The target is a TFIIB-type zinc ribbon-containing protein from a Thermoprotei archaeon: MVEIKVCPLCLSPRIVPYLGGICGQLYKCPDCGYVGPIVLIVEEEELRRLAGGSGRQANKEVRTKHGG

The starting design is a helical minibinder of 94 residues: SMEDKVRGFARAGEQTTEFVRENLDDLASIRSHLLSYLEIAKRLAKQISSPYLIRRLGNSFDRFVEDVLRIVSSPDLRRLLRRMRRAFRNFINN

The site is largely hydrophobic. Binder helix 2 lies against target loops bearing Pro8, Leu9, Pro37 and Ile38. Binder helix 3 covers target Leu11, the strand from Leu40 to Glu43, and the helical residues Glu46 and Leu50, and also reaches target Glu3. All structures and effects on binding described here are computed, not measured. Each candidate is made from the best design so far, the parent, and compared with it.

The first candidate is S36T/N59R. Binder Ser36, in helix 2, rests against target Pro37 and Ile38, while Asn59, in helix 3, has no lasting contact. The pair scores above the start and is carried forward. Thr36 keeps both neighbours and adds target Tyr34, although binder Ile40 loses touch with target Leu9. Threonine's extra methyl group plausibly suits this nonpolar patch, but its effect cannot be separated from that of Arg59, which stays off the interface.

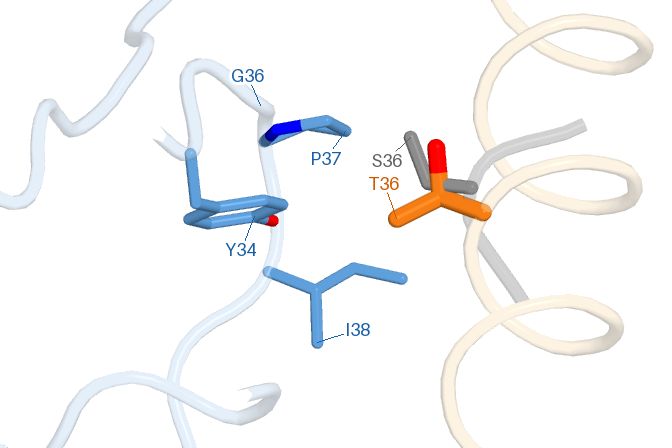
S36T beside target Tyr34, Pro37 and Ile38, with the old side chain in gray, the new one in orange and target residues in blue. Dashes in these pictures mark polar contacts in a single prediction; the text counts only contacts that most of the models share.

Next comes Y37V/E39A/L44M/L53A. In binder helix 2, Tyr37 touches target Ile38, Glu39 touches target Leu9, and Leu44 grazes target Pro8 and Leu40. In helix 3, Leu53 meets target Leu11 and Leu50. The candidate is inferior by the score and is dropped. It cannot be placed reliably on the target, so its contacts are unknown. Shrinking the side chains at 37 and 53 may remove useful hydrophobic surface.

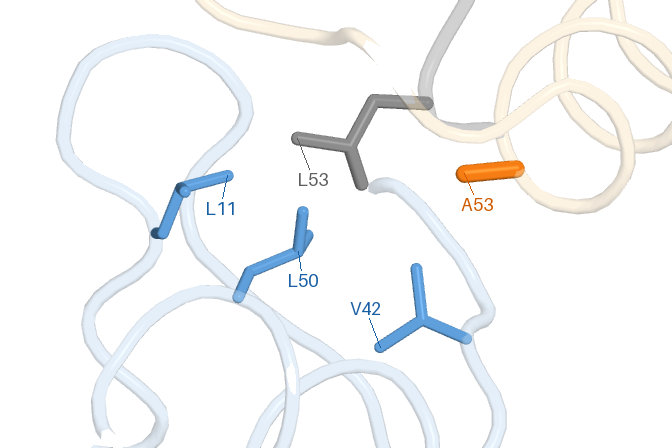
L53A, laid onto the parent's pose, with target Leu11, Val42 and Leu50.

S1L/Y37L changes the binder's first residue, which makes no regular contact, and the ring lying against target Ile38. These swaps are predicted to be deleterious, so the parent stays. The binding pose is again uncertain. Leucine is hydrophobic but may be a poor substitute for a flat ring, though S1L could also contribute.

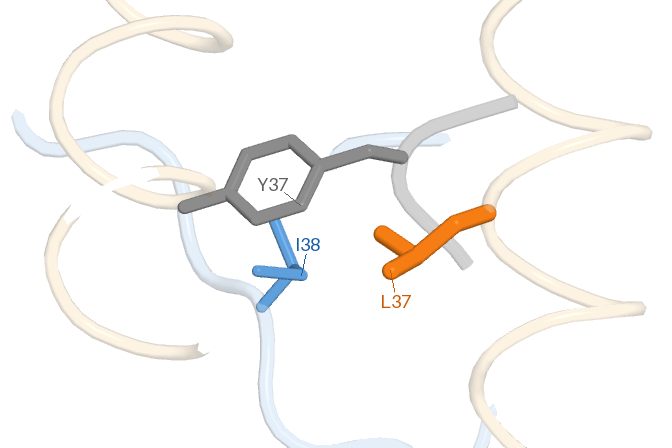
Y37L next to target Ile38.

In Y37H/L53F, histidine replaces the tyrosine on target Ile38, and phenylalanine replaces the leucine on target Leu11 and Leu50. The result scores below the parent and is set aside. With no trustworthy pose, explanations are tentative: histidine may be too polar for its neighbour, or phenylalanine too bulky for its space.

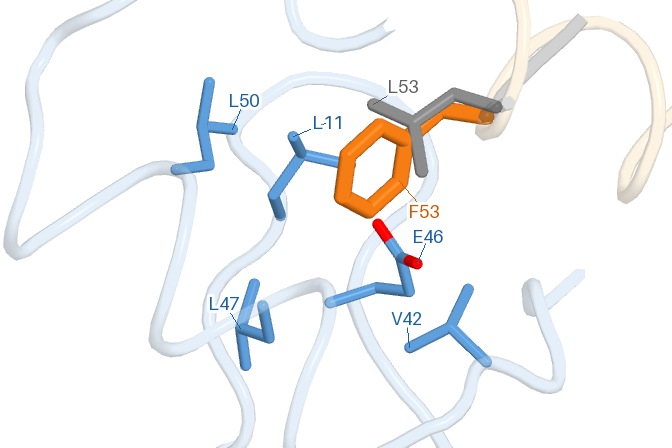
L53F among target Leu11, Val42, Glu46, Leu47 and Leu50.

L38I/Q47R alters two residues of binder helix 2, neither in sustained contact with the target. The modelled interaction gets stronger, and both swaps are kept. The new side chains do not engage the target either, so contacts do not explain the gain.

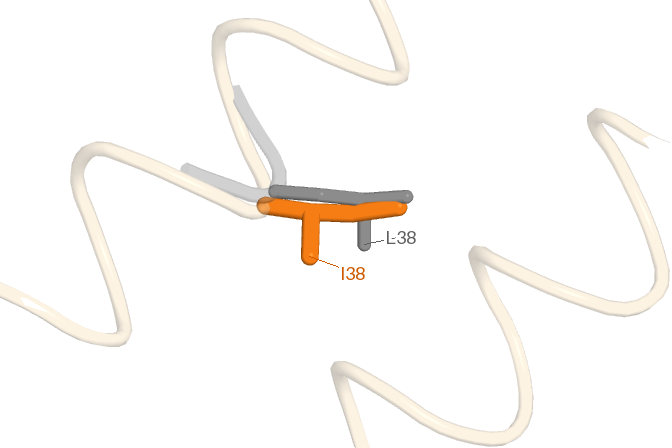
L38I, with no target residue near enough to be drawn.

The single swap R43H replaces a helix 2 arginine that leans on target Leu9. It is expected to enhance affinity and joins the parent. His43 still touches Leu9 and now also forms a hydrogen bond to its backbone. The compact ring probably holds a bonding nitrogen at a suitable distance from the loop more readily than the long, flexible arginine does.

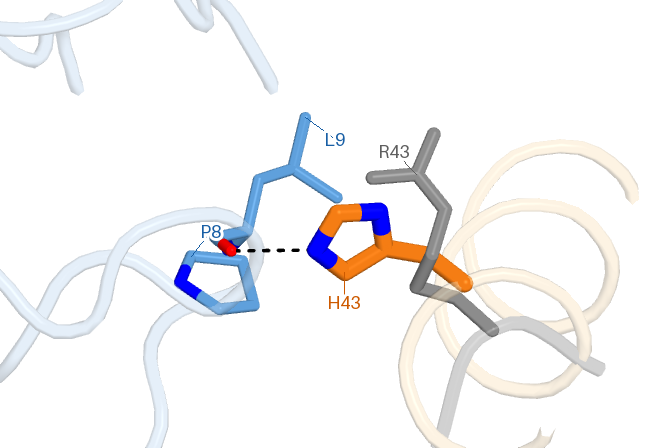
R43H beside target Pro8 and Leu9.

L53I moves the branch point of the binder side chain that meets target Leu11 and Leu50. The swap is predicted to be neutral, and Leu53 stays. Ile53 holds both partners. Elsewhere, binder Ser50 gains target Leu50 and binder Arg56 gains target Val42, while binder Ile48 loses target Leu11. An aliphatic residue of the same size seems acceptable here, with the surrounding shifts perhaps cancelling out.

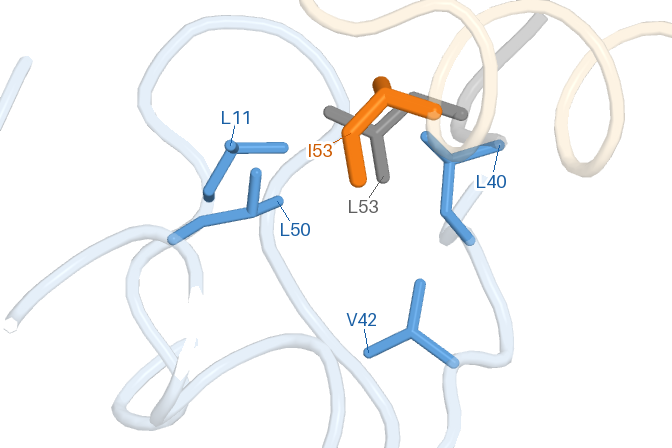
L53I with target Leu11, Leu40, Val42 and Leu50.

D25S/S32F/Y37F/I48F changes one binder loop residue and three in helix 2. Asp25 and Ser32 have no persistent partner, Tyr37 lies on target Ile38, and Ile48 lies on target Leu11. This candidate is superior by the score and becomes the parent. Phe32 makes a new contact with target Pro37, while Phe37 and Phe48 keep their predecessors' partners. Aromatic rings often sit well against proline, but no single swap can take the credit. Position 37 evidently can do without its hydroxyl. Since valine, leucine and histidine there all appear in lower-scoring candidates, a large, mostly nonpolar ring may be what matters.

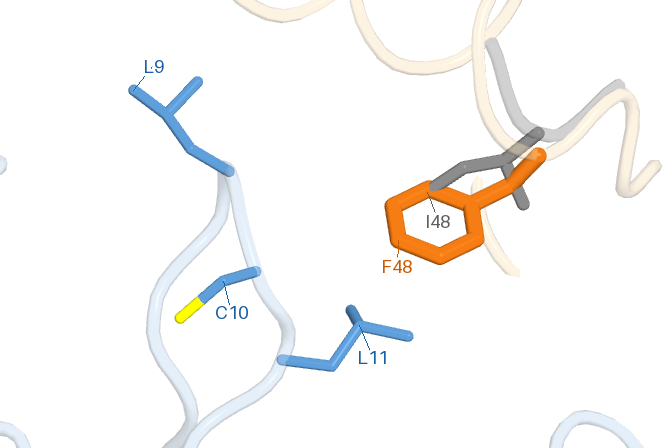
I48F near target Leu9, Cys10 and Leu11.

I92V trims a residue in binder helix 4 that has no stable contact with the target. It scores level with the parent and is not adopted. Val92 is likewise uninvolved, which fits the lack of effect.

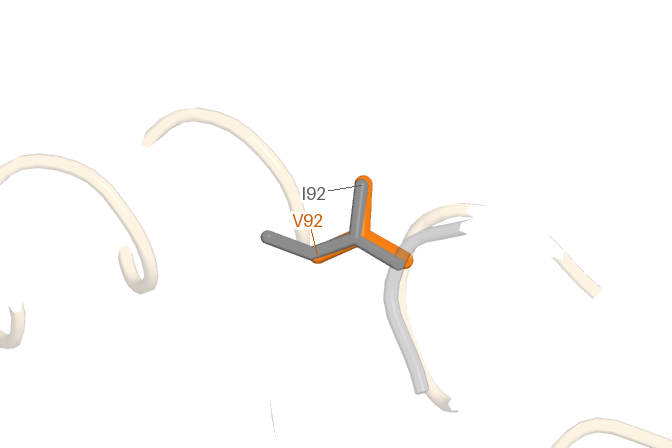
I92V, with no target residue within drawing range.

Y52H/R56H changes two residues of binder helix 3. Tyr52 lies against target Val42 and Glu46 and hydrogen-bonds to both the backbone and side chain of target Glu43. Arg56 forms a salt bridge with target Glu3, bonds to the backbone of target Ile41 and touches Val42. The modelled interaction gets much weaker, and the parent stands. His52 retains only Glu46. His56 keeps the Ile41 bond and the Val42 contact and adds a hydrogen bond to Glu46, but the salt bridge is gone. Histidine is probably too short to reproduce either residue's reach, and it is usually uncharged.

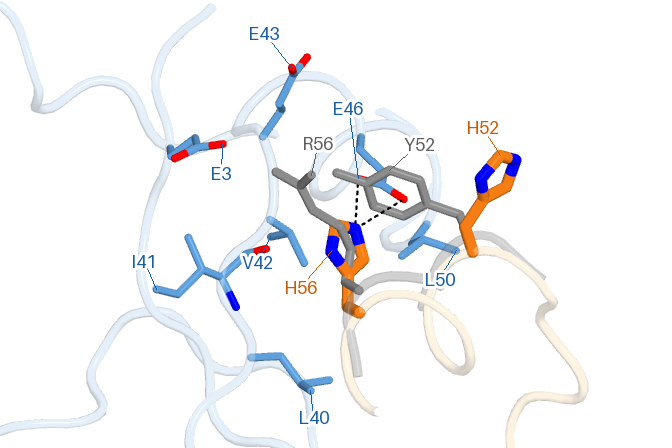
Y52H/R56H facing target Glu3, the strand from Leu40 to Glu43, Glu46 and Leu50.

R56D reverses the charge of the binder residue that spans target Glu3, Ile41 and Val42. The swap is expected to reduce affinity and is discarded. Asp56 still bonds to the Ile41 backbone but loses the other two partners. A short acid cannot pair with a glutamate, and it lacks arginine's long hydrocarbon stem, which likely accounts for the drop.

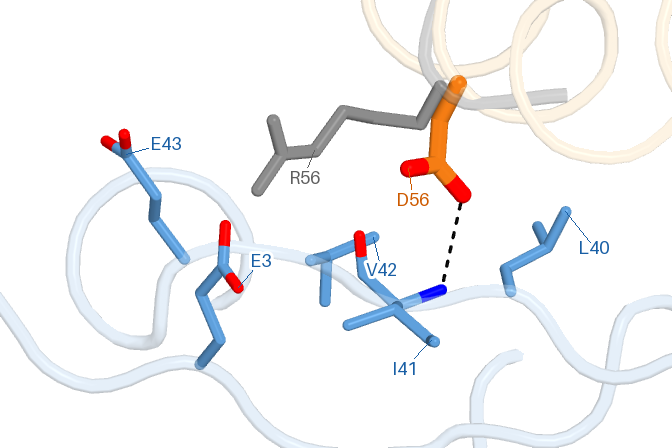
R56D with target Glu3 and the strand from Leu40 to Glu43.

F32M puts a flexible chain in place of the binder ring on target Pro37. The score is essentially unchanged, so Phe32 remains. Met32 only brushes target Cys23, Leu26 and Pro37. Either these light contacts compensate, or close contact at position 32 contributes little, which is a reason not to credit the earlier gain to S32F alone.

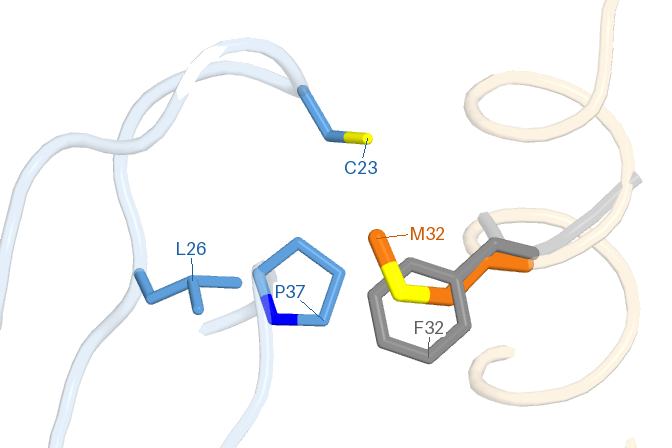
F32M near target Cys23, Leu26 and Pro37.

F32H/F48M/S50P/R56E ranges across the interface. Binder Phe32 and Phe48 rest on target Pro37 and Leu11 respectively, loop residue Ser50 skims target Leu50, and Arg56 engages target Glu3, Ile41 and Val42. The candidate scores far below the parent and is rejected. Pro50 settles against Leu50, but His32 only grazes target Leu26 and Pro37, and Met48 disengages. Glu56 loses both the salt bridge and the backbone bond, keeping faint contact with the strand. Given R56D, the acid is a likely contributor, though the other swaps may share the blame.

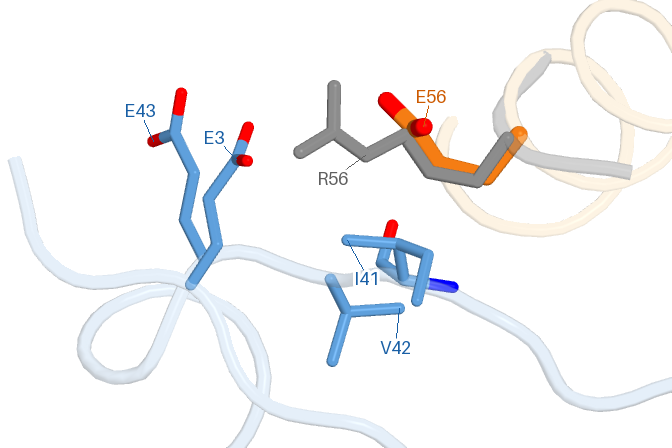
R56E opposite target Glu3, Ile41, Val42 and Glu43.

I40V/Y52F shortens binder Ile40, which touches target Pro8 and Ile38, and removes the hydroxyl from Tyr52, the hydrogen-bonding partner of target Glu43. Together they are predicted to be strongly deleterious, and neither is kept. Val40 reaches only Pro8. Phe52 lies against target Val42, Glu46 and Leu50 but makes no bonds to Glu43. Each conservative swap thus removes a specific interaction, and either loss, or both, could explain the result.

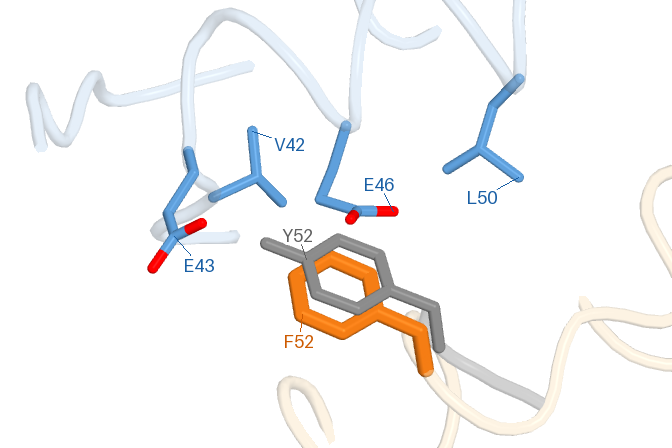
Y52F beside target Val42, Glu43, Glu46 and Leu50.

R56Y places an aromatic ring where the binder's arginine links target Glu3 to the strand at Ile41 and Val42. By the score it is far inferior, and Arg56 stays. Tyr56 touches Ile41 and Val42 with neither the salt bridge nor the backbone bond. The disturbance also spreads: binder Phe48 loses target Leu11, and binder Tyr52 loses target Val42 and its bond to the Glu43 backbone. The rigid ring may shift the binder, which would explain why it costs more than aspartate does.

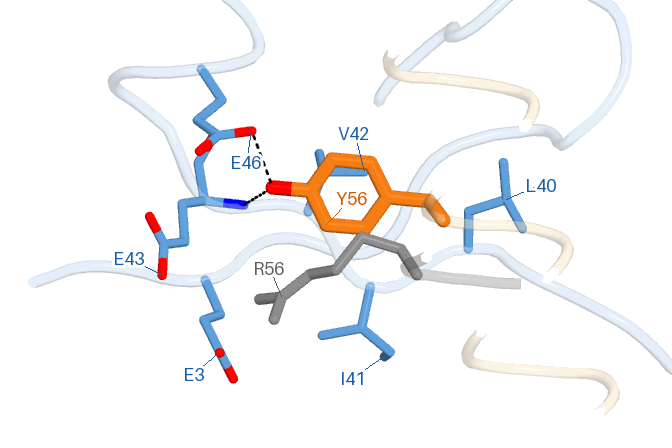
R56Y with target Glu3, the strand from Leu40 to Glu43, and Glu46.

Y52E substitutes an acid for the binder ring that contacts target Val42, Glu43 and Glu46. A large loss of affinity is predicted, leaving the parent in place. Glu52 gives up the tyrosine's interactions and sits near the like charge of Glu46. Binder Arg56 also switches its salt bridge from target Glu3 to Glu46. Lost packing, lost hydrogen bonds and repulsion probably act together.

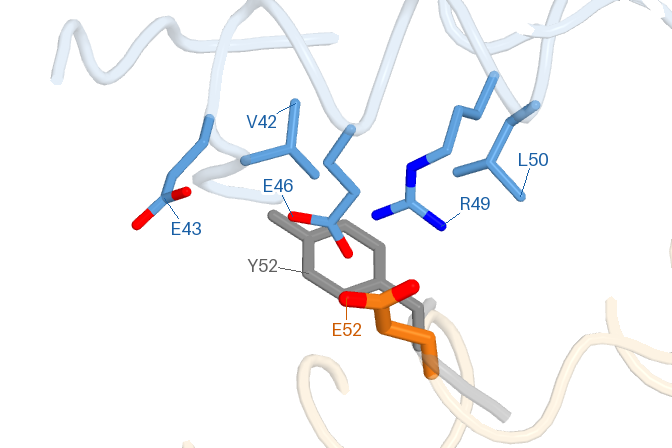
Y52E among target Val42, Glu43, Glu46, Arg49 and Leu50.

T17V/H43R changes binder Thr17, a helix 1 residue off the interface, and restores arginine where His43 touches target Leu9 and bonds to its backbone. The modelled interaction gets weaker, so the parent is retained. Arg43 touches Leu9 without the hydrogen bond. T17V is not tested alone, but the result mirrors the gain from R43H and supports a role for that bond.

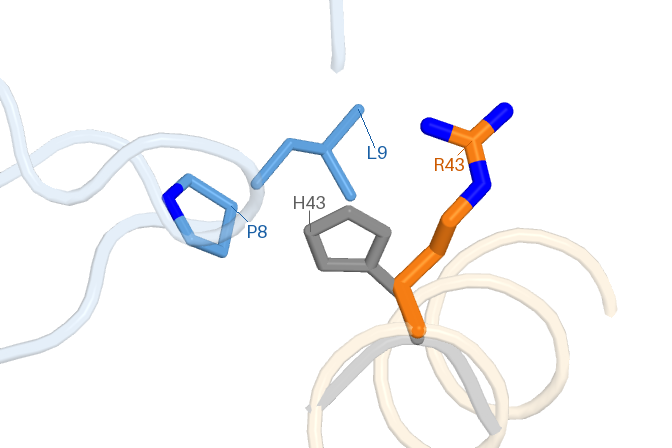
H43R beside target Pro8 and Leu9.

The best design overall carries D25S/S32F/S36T/Y37F/L38I/R43H/Q47R/I48F/N59R, scores far above the start and has a confidently predicted interface: SMEDKVRGFARAGEQTTEFVRENLSDLASIRFHLLTFIEIAKHLAKRFSSPYLIRRLGRSFDRFVEDVLRIVSSPDLRRLLRRMRRAFRNFINN

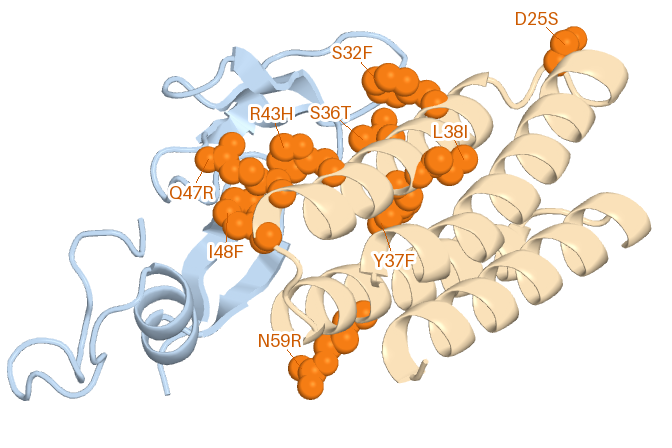
The final complex, with the target in pale blue, the binder in pale orange and side chains that differ from the start as orange spheres.

For this target, the predictions favor a hydrophobic face secured by a few well-placed polar groups. On binder helix 3, they favor tyrosine at 52, whose ring covers target Val42 while it hydrogen-bonds to Glu43, and arginine at 56, which reaches both target Glu3 and the Ile41 backbone. Leucine or isoleucine at 53 suits target Leu11 and Leu50. On helix 2, histidine at 43, bonded to the backbone of target Leu9, is the one gain traced to a single swap.

Evidence from combined swaps points to threonine at 36, phenylalanine or tyrosine at 37 and isoleucine at 40 around target Ile38, with phenylalanine at 48 on target Leu11. Position 32 accepts phenylalanine or methionine. Binder His33 and Leu57 cover target Pro37 and Leu40 but are never varied. The predictions disfavor acids at 52 or 56, near the target's glutamates, and tyrosine at 56. Less certainly, they argue against histidines at 52 and 56, removing the Tyr52 hydroxyl, and shrinking the side chains at 37, 40 or 53.